# Editing a minibinder against an Actinomycetes acyltransferase

The starting design is an 89-residue minibinder that lays one strand and three helices against an acyltransferase from an Actinomycetes bacterium.

Starting binder: SIYIILSSSKNPKEIAKILLEMMQNFLKMMEEFEDDFDDAGGIKKKYKDFSEFYDKKKARYEKLEDEGGSDDDYEDLVEEIIDFLFDVF

Target: MWKPTTIFNEQYIHIGENTLIGPDISLSAGMVPGQECITNPVVTIGDRCLIGRGSGIVGHFSIEIGDDVWTGHNVYITDQNHGYEDVSLPISKQSQPERAVKIGSGSWLGYGSVVLPGVTIGEHCVIGANSVVTRDVPSYSVAVGVPARVIKRYINGSWVEVD

Folding the sequences together gives this model.
């Protein structure tokens, strides 16, 4: 079994049963290999998930992905803004805002979408392709755009448009 | 293509069955959005392509089961399903 392009600090990463991790992905805990993380696990991916080719799941504090979550190609999920490119300190010592991310079971993230720190996406949500999720998405919602906004909700047995 | 499957099973027939069940469940989710996402690059086309692929591979699985397919046959089926999934998603 070949390893994806970038995986490090696997002791802080949990991946559930029957989950498929695509090629060319970034899957990491912490800023650098060998880092002791303050949380364990830092990244959780549940059962029966599909993580699309080229995606990044880059955790520094807490990323929790439920069961039956499918993503398209090149989806990016992070619990830290700005990365390490903010240069007031050496990259290895850079302090970054870290806010937990949660993606509820049964959600579908369209290709090229981005989930920013501190976001909770509920259960059974659809995130449109190339959307940037900057705020929470309630369960049973469709959100699209940059920034993503909820455009549909499941109400009384059907998906209805919302304003 | 380099990928990771995290499964307790090493039996390719069982893995193929699990993948097909996962695809079936995802198809049920896509069906919920059939009328809600009709756009030009659309979920309807993606649903149709996915559904046709699923039907074909499910039929192949059942034929292998009836004929007593080899582990190699099931491994080929698993590889086809995984290649499709990572080409589509």
């Amino acid at each position: 079994m070949w390893k994806p392009t970038t995986i490090f600090n696997e002791q802080y990463i949990h991946i559930g049963e029957n989950t498929l991790i695509g090629p060319d992905i970034s899957l990491s805990a912490g800023m650098v290999p060998g880092q002791e993380c303050i949380t364990n696990p830092v990244v959780t991916i549940g059962d029966r998930c599909l993580i699309g080719r080229g995606s990044g799941i880059v955790g520094h504090f807490s990323i929790e992905i439920g069961d039956d979550v499918w993503t398209g190609h090149n989806v990016y999920i992070t619990d830290q803004n700005h990365g390490y490119e903010d240069v007031s300190l050496p990259i290895s010592k850079q302090s970054q805002p870290e806010r937990a991310v949660k993606i509820g079971s049964g959600s579908w993230l369209g290709y090229g979408s981005v989930v920013l720190p501190g976001v909770t996406i509920g259960e059974h949500c659809v995130i449109g392709a190339n959307s940037v999720v900057t705020r929470d998405v309630p369960s049973y919602s469709v959100a699209v755009g940059v920034p993503a906004r909820v455009i549909k909700r499941y109400i009384n047995g059907s998906w209805v448009e919302v304003d | 293509s380099i990928y990771i499957i995290l499964s307790s099973s090493k039996n390719p027939k069982e893995i193929a069955k699990i993948l097909l069940e996962m695809m079936q469940n995802f198809l049920k989710m896509m069906e919920e959005f059939e009328d809600d996402f009709d756009d030009a690059g659309g979920i309807k086309k993606k649903y149709k392509d996915f559904s046709e692929f699923y039907d074909k591979k499910k039929a192949r699985y059942e034929k292998l089961e009836d004929e007593g397919g080899s582990d190699d046959d099931y491994e080929d089926l698993v590889e086809e399903i995984i290649d499709f999934l990572f080409d589509v998603f």

The binder's strand forms backbone hydrogen bonds with target Asn18, Thr19 and Ile21. Helix 1 crosses target Trp70, Trp108 and Val126, helix 2 meets the same tryptophans, and helix 3 rests on target Leu20 and Leu50. All structures and binding outcomes here are computed predictions, not measurements.

Each variant edits the current lead, the best binder so far.

## p.Phe37Trp and p.Val88Gln

Problem: What follows from p.Phe37Trp in helix 1 with p.Val88Gln in helix 3?

Solution: Predicted binding is about the same, so the lead stays. Phe37 packs against target Val126 and Val142, whereas Trp37 only grazes target Trp108. Position 88 remains peripheral. The lost packing appears dispensable in this combination.

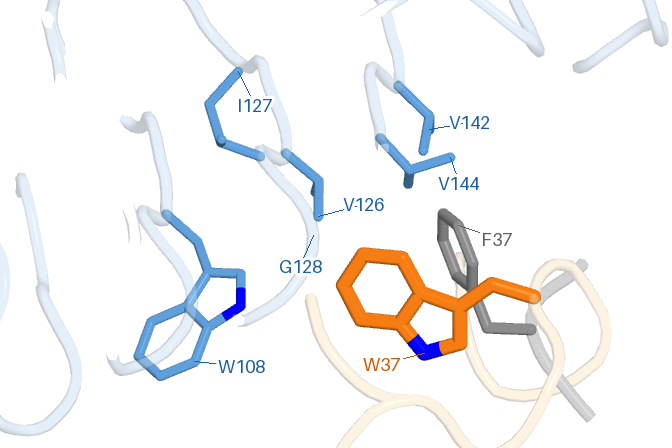
The p.Phe37Trp site, with the old side chain gray, the new one orange and target residues, including Trp108, Val126 and Val142, blue. In every panel, a dashed line is a polar contact in that particular model; the text goes by what most predictions agree on, which may be fewer bonds.

## p.Phe33Pro

Problem: How does p.Phe33Pro in helix 1 fare?

Solution: The modelled interface deteriorates sharply. Phe33 touches target Val126, Val142 and Trp159, while proline makes no lasting contact. Losing the ring probably matters, and proline, which lacks a backbone amide hydrogen, may also distort the helix.

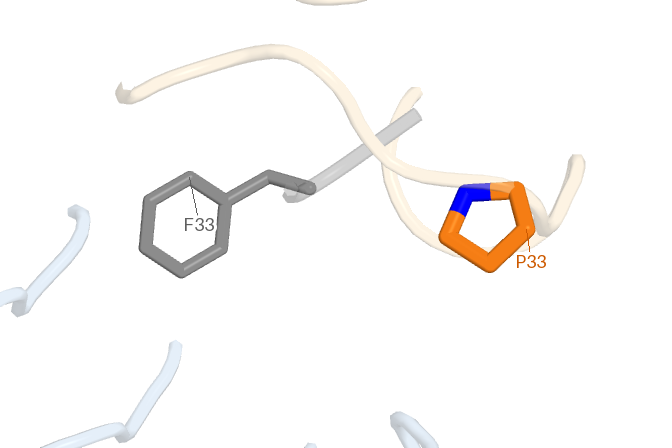
The p.Phe33Pro site, with the old binder superimposed on the new pose.

## p.Ile18Leu and p.Phe26Glu

Problem: What do p.Ile18Leu and p.Phe26Glu do in helix 1?

Solution: They are predicted to weaken binding greatly. Binder Leu18 still meets target Asn18. Phe26 spans target Trp70 and Trp108, but Glu26 reaches only Trp70. A charge on this aromatic surface is the likelier cause, though neither edit is isolated.

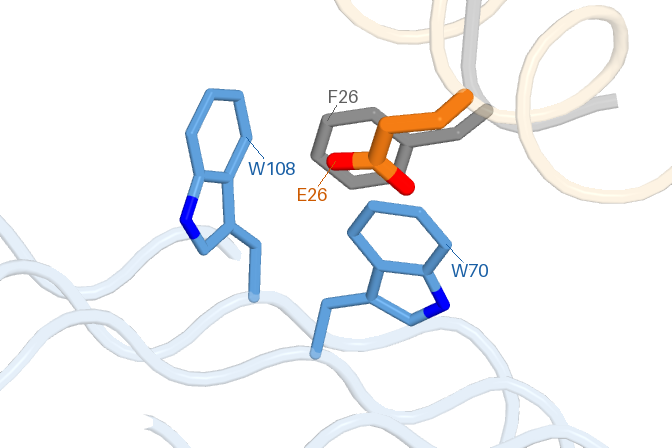
The p.Phe26Glu edit beside target Trp70 and Trp108.

## p.Ser8Met and p.Phe26Ile

Problem: What happens when the loop edit p.Ser8Met accompanies p.Phe26Ile?

Solution: This variant underperforms in silico. Met8 trades a backbone hydrogen bond with target Glu17 for packing. Ile26, like Glu26, keeps target Trp70 and loses Trp108. Hydrophobicity without a ring's reach may be insufficient, although the loop edit could contribute.

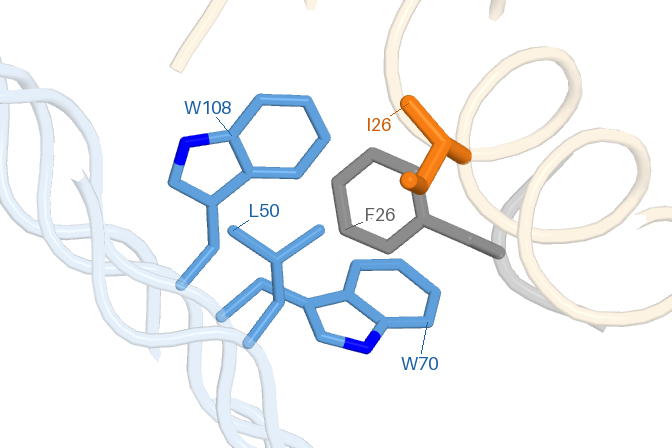
The p.Phe26Ile edit with target Leu50, Trp70 and Trp108.

## p.Phe33Trp and p.Phe86Ile

Problem: How do p.Phe33Trp in helix 1 and p.Phe86Ile in helix 3 compare with the lead?

Solution: Predicted binding is weaker. Trp33 keeps target Val126 but exchanges Val142 and Trp159 for Trp108. Ile86 retains target Leu20 and Pro23 while losing Ile21, Gly22 and Leu50. Phenylalanine's shape may fit better at either site or both.

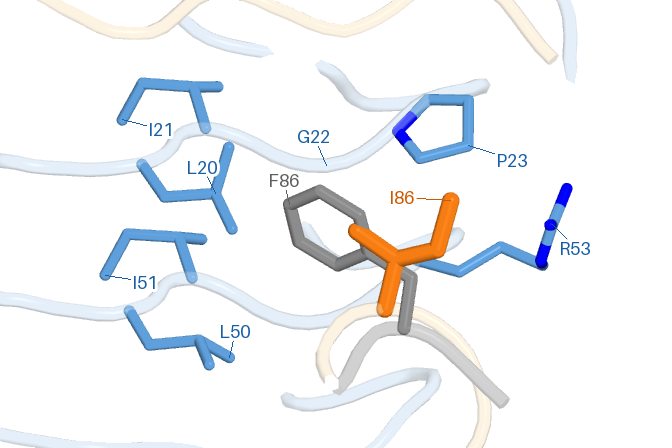
The p.Phe86Ile edit among target Leu20, Ile21, Gly22, Pro23 and Leu50.

## p.Met22Glu

Problem: What is the effect of p.Met22Glu in helix 1?

Solution: It is strongly disfavored by the calculation. Met22 lies against target Arg48 and Trp70. Glutamate might seem a partner for arginine, yet the binder can no longer be placed reliably. Methionine's nonpolar packing is probably what this site needs.

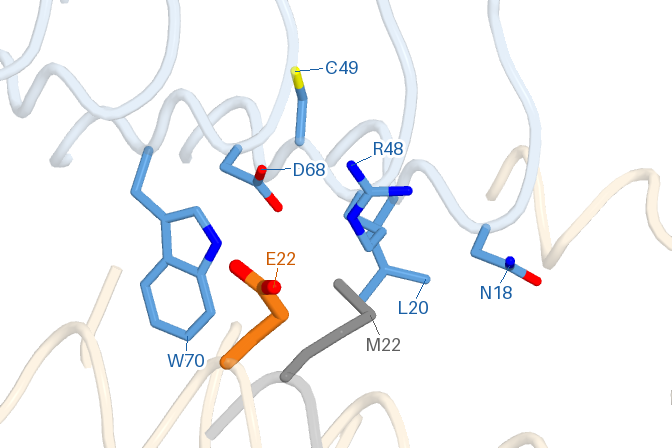
The p.Met22Glu edit near target Arg48, Asp68 and Trp70.

## p.Met22Tyr and p.Ile82Arg

Problem: What about p.Met22Tyr together with p.Ile82Arg in helix 3?

Solution: Predicted binding is far weaker, and the binder's placement is again too uncertain to read contacts. Tyrosine may crowd methionine's space, or arginine may bring unwelcome charge where Ile82 skims target Leu20. The starting design remains the lead.

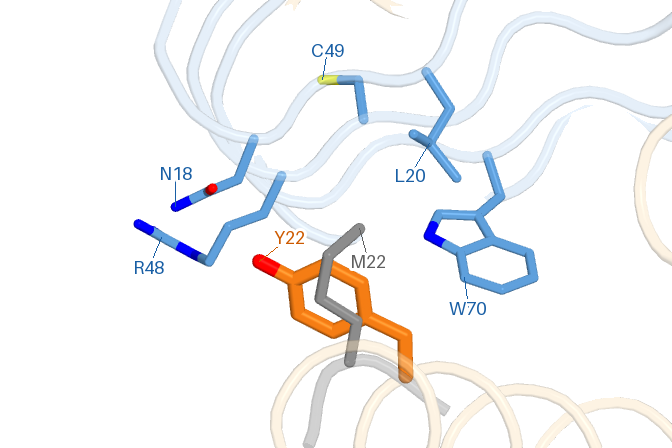
The p.Met22Tyr edit near target Leu20, Arg48 and Trp70.

## p.Leu6Asn

Problem: What does p.Leu6Asn do in the strand?

Solution: The modelled interface improves, making this the current lead. Asn6 preserves leucine's contact with target Ile15 and its backbone pairing with Asn18 and Thr19. It adds hydrogen bonds to the target backbone at Ile15 and Gly16, which plausibly secure the strand's end.

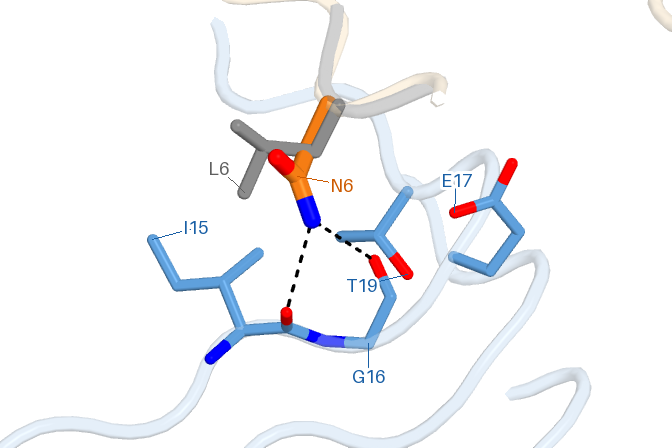
The p.Leu6Asn edit beside target Ile15, Gly16, Glu17 and Thr19.

## p.Met29Phe and p.Asp87Asn

Problem: How do p.Met29Phe in helix 1 and p.Asp87Asn in helix 3 fare?

Solution: The pair outperforms the lead in silico, and both edits carry forward. Met29 rests on target Trp108, while Phe29 also reaches His124 and Val126. Asn87 replaces a salt bridge to target Arg53 with a hydrogen bond. Broader aromatic packing is a plausible explanation, but the contributions cannot be separated.

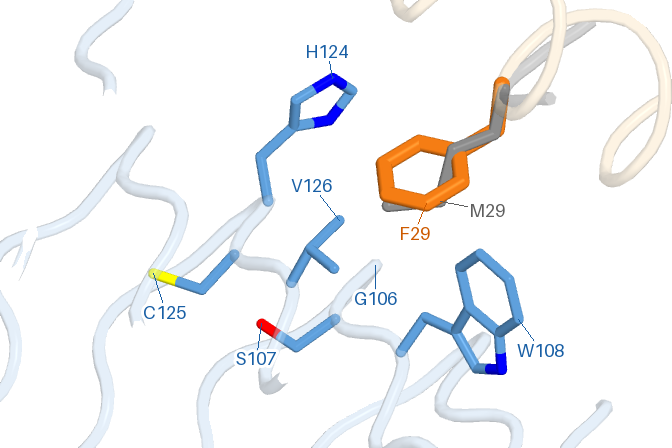
The p.Met29Phe edit with target Trp108, His124 and Val126.

## p.Ser7Glu and p.Glu32Tyr

Problem: What follows from p.Ser7Glu, just past the strand, with p.Glu32Tyr in helix 1?

Solution: The modelled interface deteriorates severely, so neither is kept. Glu7 loses serine's hydrogen bond to target Asn18, and Tyr32 loses glutamate's to target His124. Binder Asn6 also releases target Gly16. These polar links seem important, though either edit could dominate.

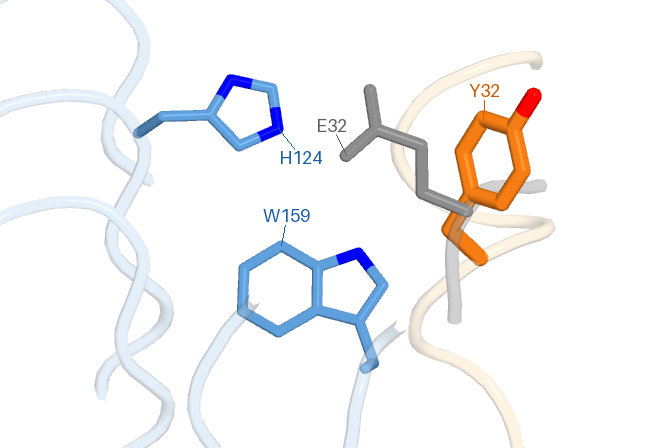
The p.Glu32Tyr edit beside target His124 and Trp159.

## p.Ile5Phe and p.Lys46Leu

Problem: What happens with p.Ile5Phe in the strand and p.Lys46Leu in helix 2?

Solution: They are predicted to strengthen binding, and both join the current lead. Ile5 only brushes target Thr19 and Leu20, whereas Phe5 settles against Asn18 and Leu20. Leu46 reaches target Trp108, where lysine has no consistent contact. Either patch of added packing could explain the gain.

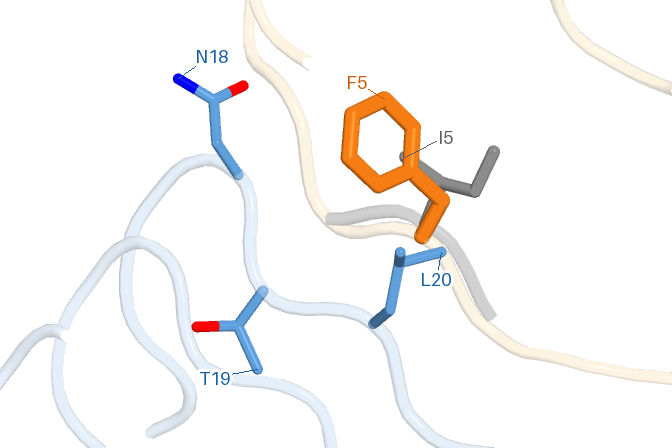
The p.Ile5Phe edit alongside target Asn18, Thr19 and Leu20.

## p.Ser8Lys and p.Ser9Leu

Problem: What do the loop edits p.Ser8Lys and p.Ser9Leu do?

Solution: Predicted binding hardly changes, and the lead stands. Lys8 keeps the backbone hydrogen bond to target Glu17 but swaps serine's side-chain bond for packing, without forming a salt bridge. Position 9 stays marginal.

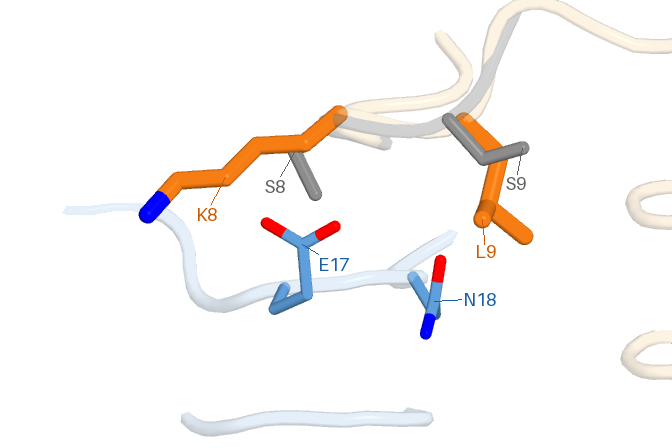
The p.Ser8Lys and p.Ser9Leu edits near target Glu17 and Asn18.

## p.Ala40Leu

Problem: How does p.Ala40Leu, in the loop after helix 1, fare?

Solution: It roughly ties in silico and is not retained. Unlike alanine, Leu40 engages the target, touching Val126 and pairing with the backbone of Ala129. Binder Tyr3 and Phe86 lose target Leu20 and Leu50 respectively, perhaps offsetting this.

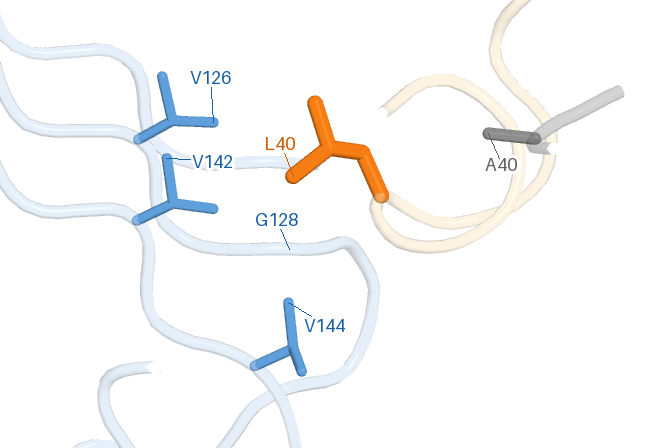
The p.Ala40Leu edit near target Val126 and Val142, with the old binder superimposed on the new pose.

## p.Ile2Asn and p.Ser9Leu

Problem: What results from p.Ile2Asn and p.Ser9Leu, which flank the strand?

Solution: The calculation shows no clear preference, leaving the lead unchanged. Before and after, position 2 only skims target Gly22 and Pro23, and position 9 target Glu17. Such glancing contacts probably contribute little.

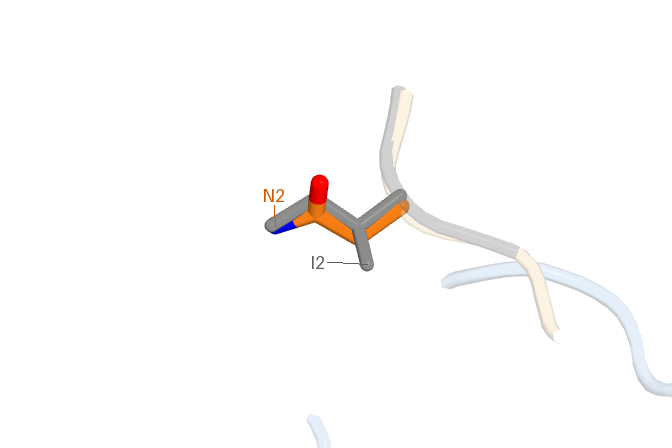
The binder's p.Ile2Asn site.

## p.Asp35Glu and p.Asp39Val

Problem: What is the effect of p.Asp35Glu and p.Asp39Val, late in helix 1?

Solution: The modelled interface is comparable, and neither is adopted. Position 35 stays out of contact, while Val39 newly meets target Val126. That gain may be cancelled as binder Asp36 loses its salt bridge to target Lys152, and binder Asn87 its hydrogen bond to target Arg53.

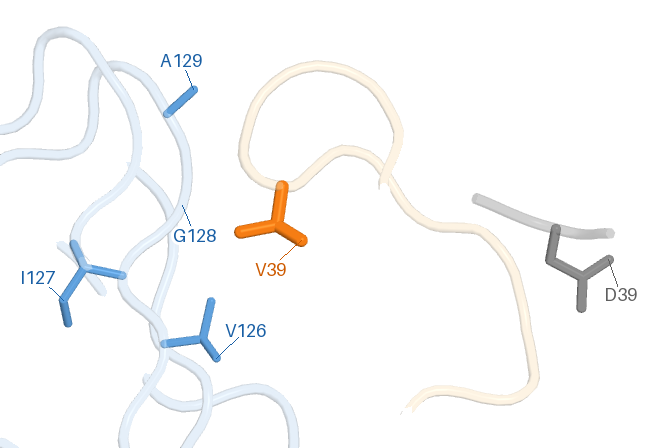
The p.Asp39Val edit near target Val126 through Ala129, with the old binder superimposed on the new pose.

## p.Asp35Glu and p.Asn87Glu

Problem: What if p.Asp35Glu instead accompanies p.Asn87Glu in helix 3?

Solution: Predicted binding stays level, and the lead holds. Glu35 again finds no partner. Glu87 meets target Arg53 through a backbone hydrogen bond in place of asparagine's side-chain bond, so restoring the charge does not restore the salt bridge.

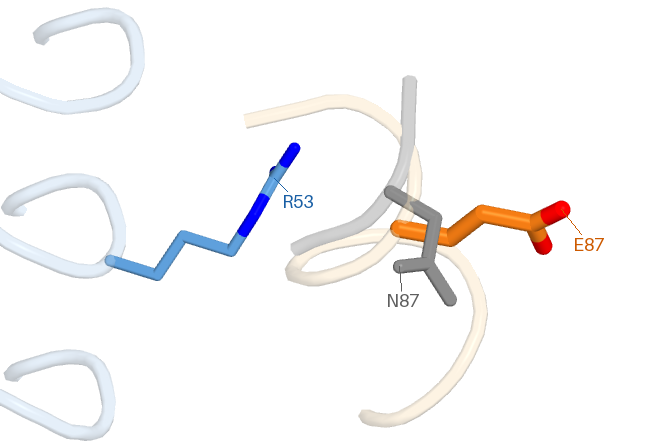
The p.Asn87Glu edit beside target Arg53.

## The design with p.Ile5Phe, p.Leu6Asn, p.Met29Phe, p.Lys46Leu and p.Asp87Asn

The best design carries these five edits. Its predicted binding is far stronger than the starting design's, and its interface is modelled with confidence.

Final binder: SIYIFNSSSKNPKEIAKILLEMMQNFLKFMEEFEDDFDDAGGIKKLYKDFSEFYDKKKARYEKLEDEGGSDDDYEDLVEEIIDFLFNVF

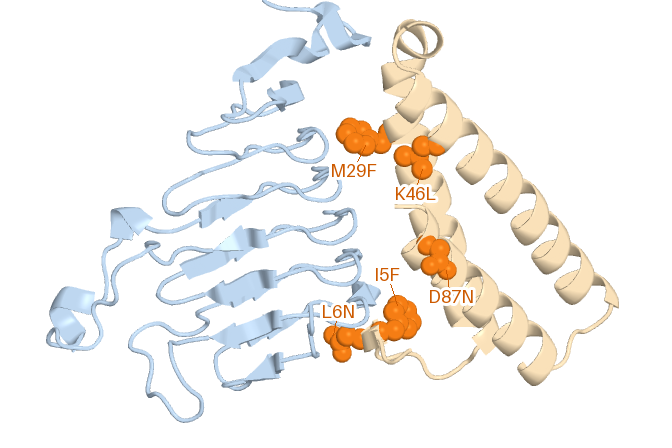
The final complex, with the target pale blue, the binder pale orange and the edited side chains as orange spheres.

## What this target wants

The predictions favor a binder strand paired with the target's Asn18–Ile21 edge, with asparagine at binder position 6 bonding to the neighboring target backbone.

They also favor broad nonpolar coverage. Flexible Met22 lies on target Arg48 and Trp70, and Phe33 on target Val126, Val142 and Trp159, each supported by a single-edit variant. Paired edits suggest keeping phenylalanine at binder positions 26 and 29 and leucine at 46 around target Trp108, plus phenylalanine at 5 and 86 around target Leu20. They likewise point to the hydrogen bonds of binder Ser7 and Glu32.

The calculations disfavor glutamate at binder position 22 and proline at 33, along with combinations that remove the rings at 26 or 86, put tyrosine at 22 with arginine at 82, or break those hydrogen bonds. Extra packing from positions 39 and 40 brings no clear predicted benefit when established contacts are lost elsewhere.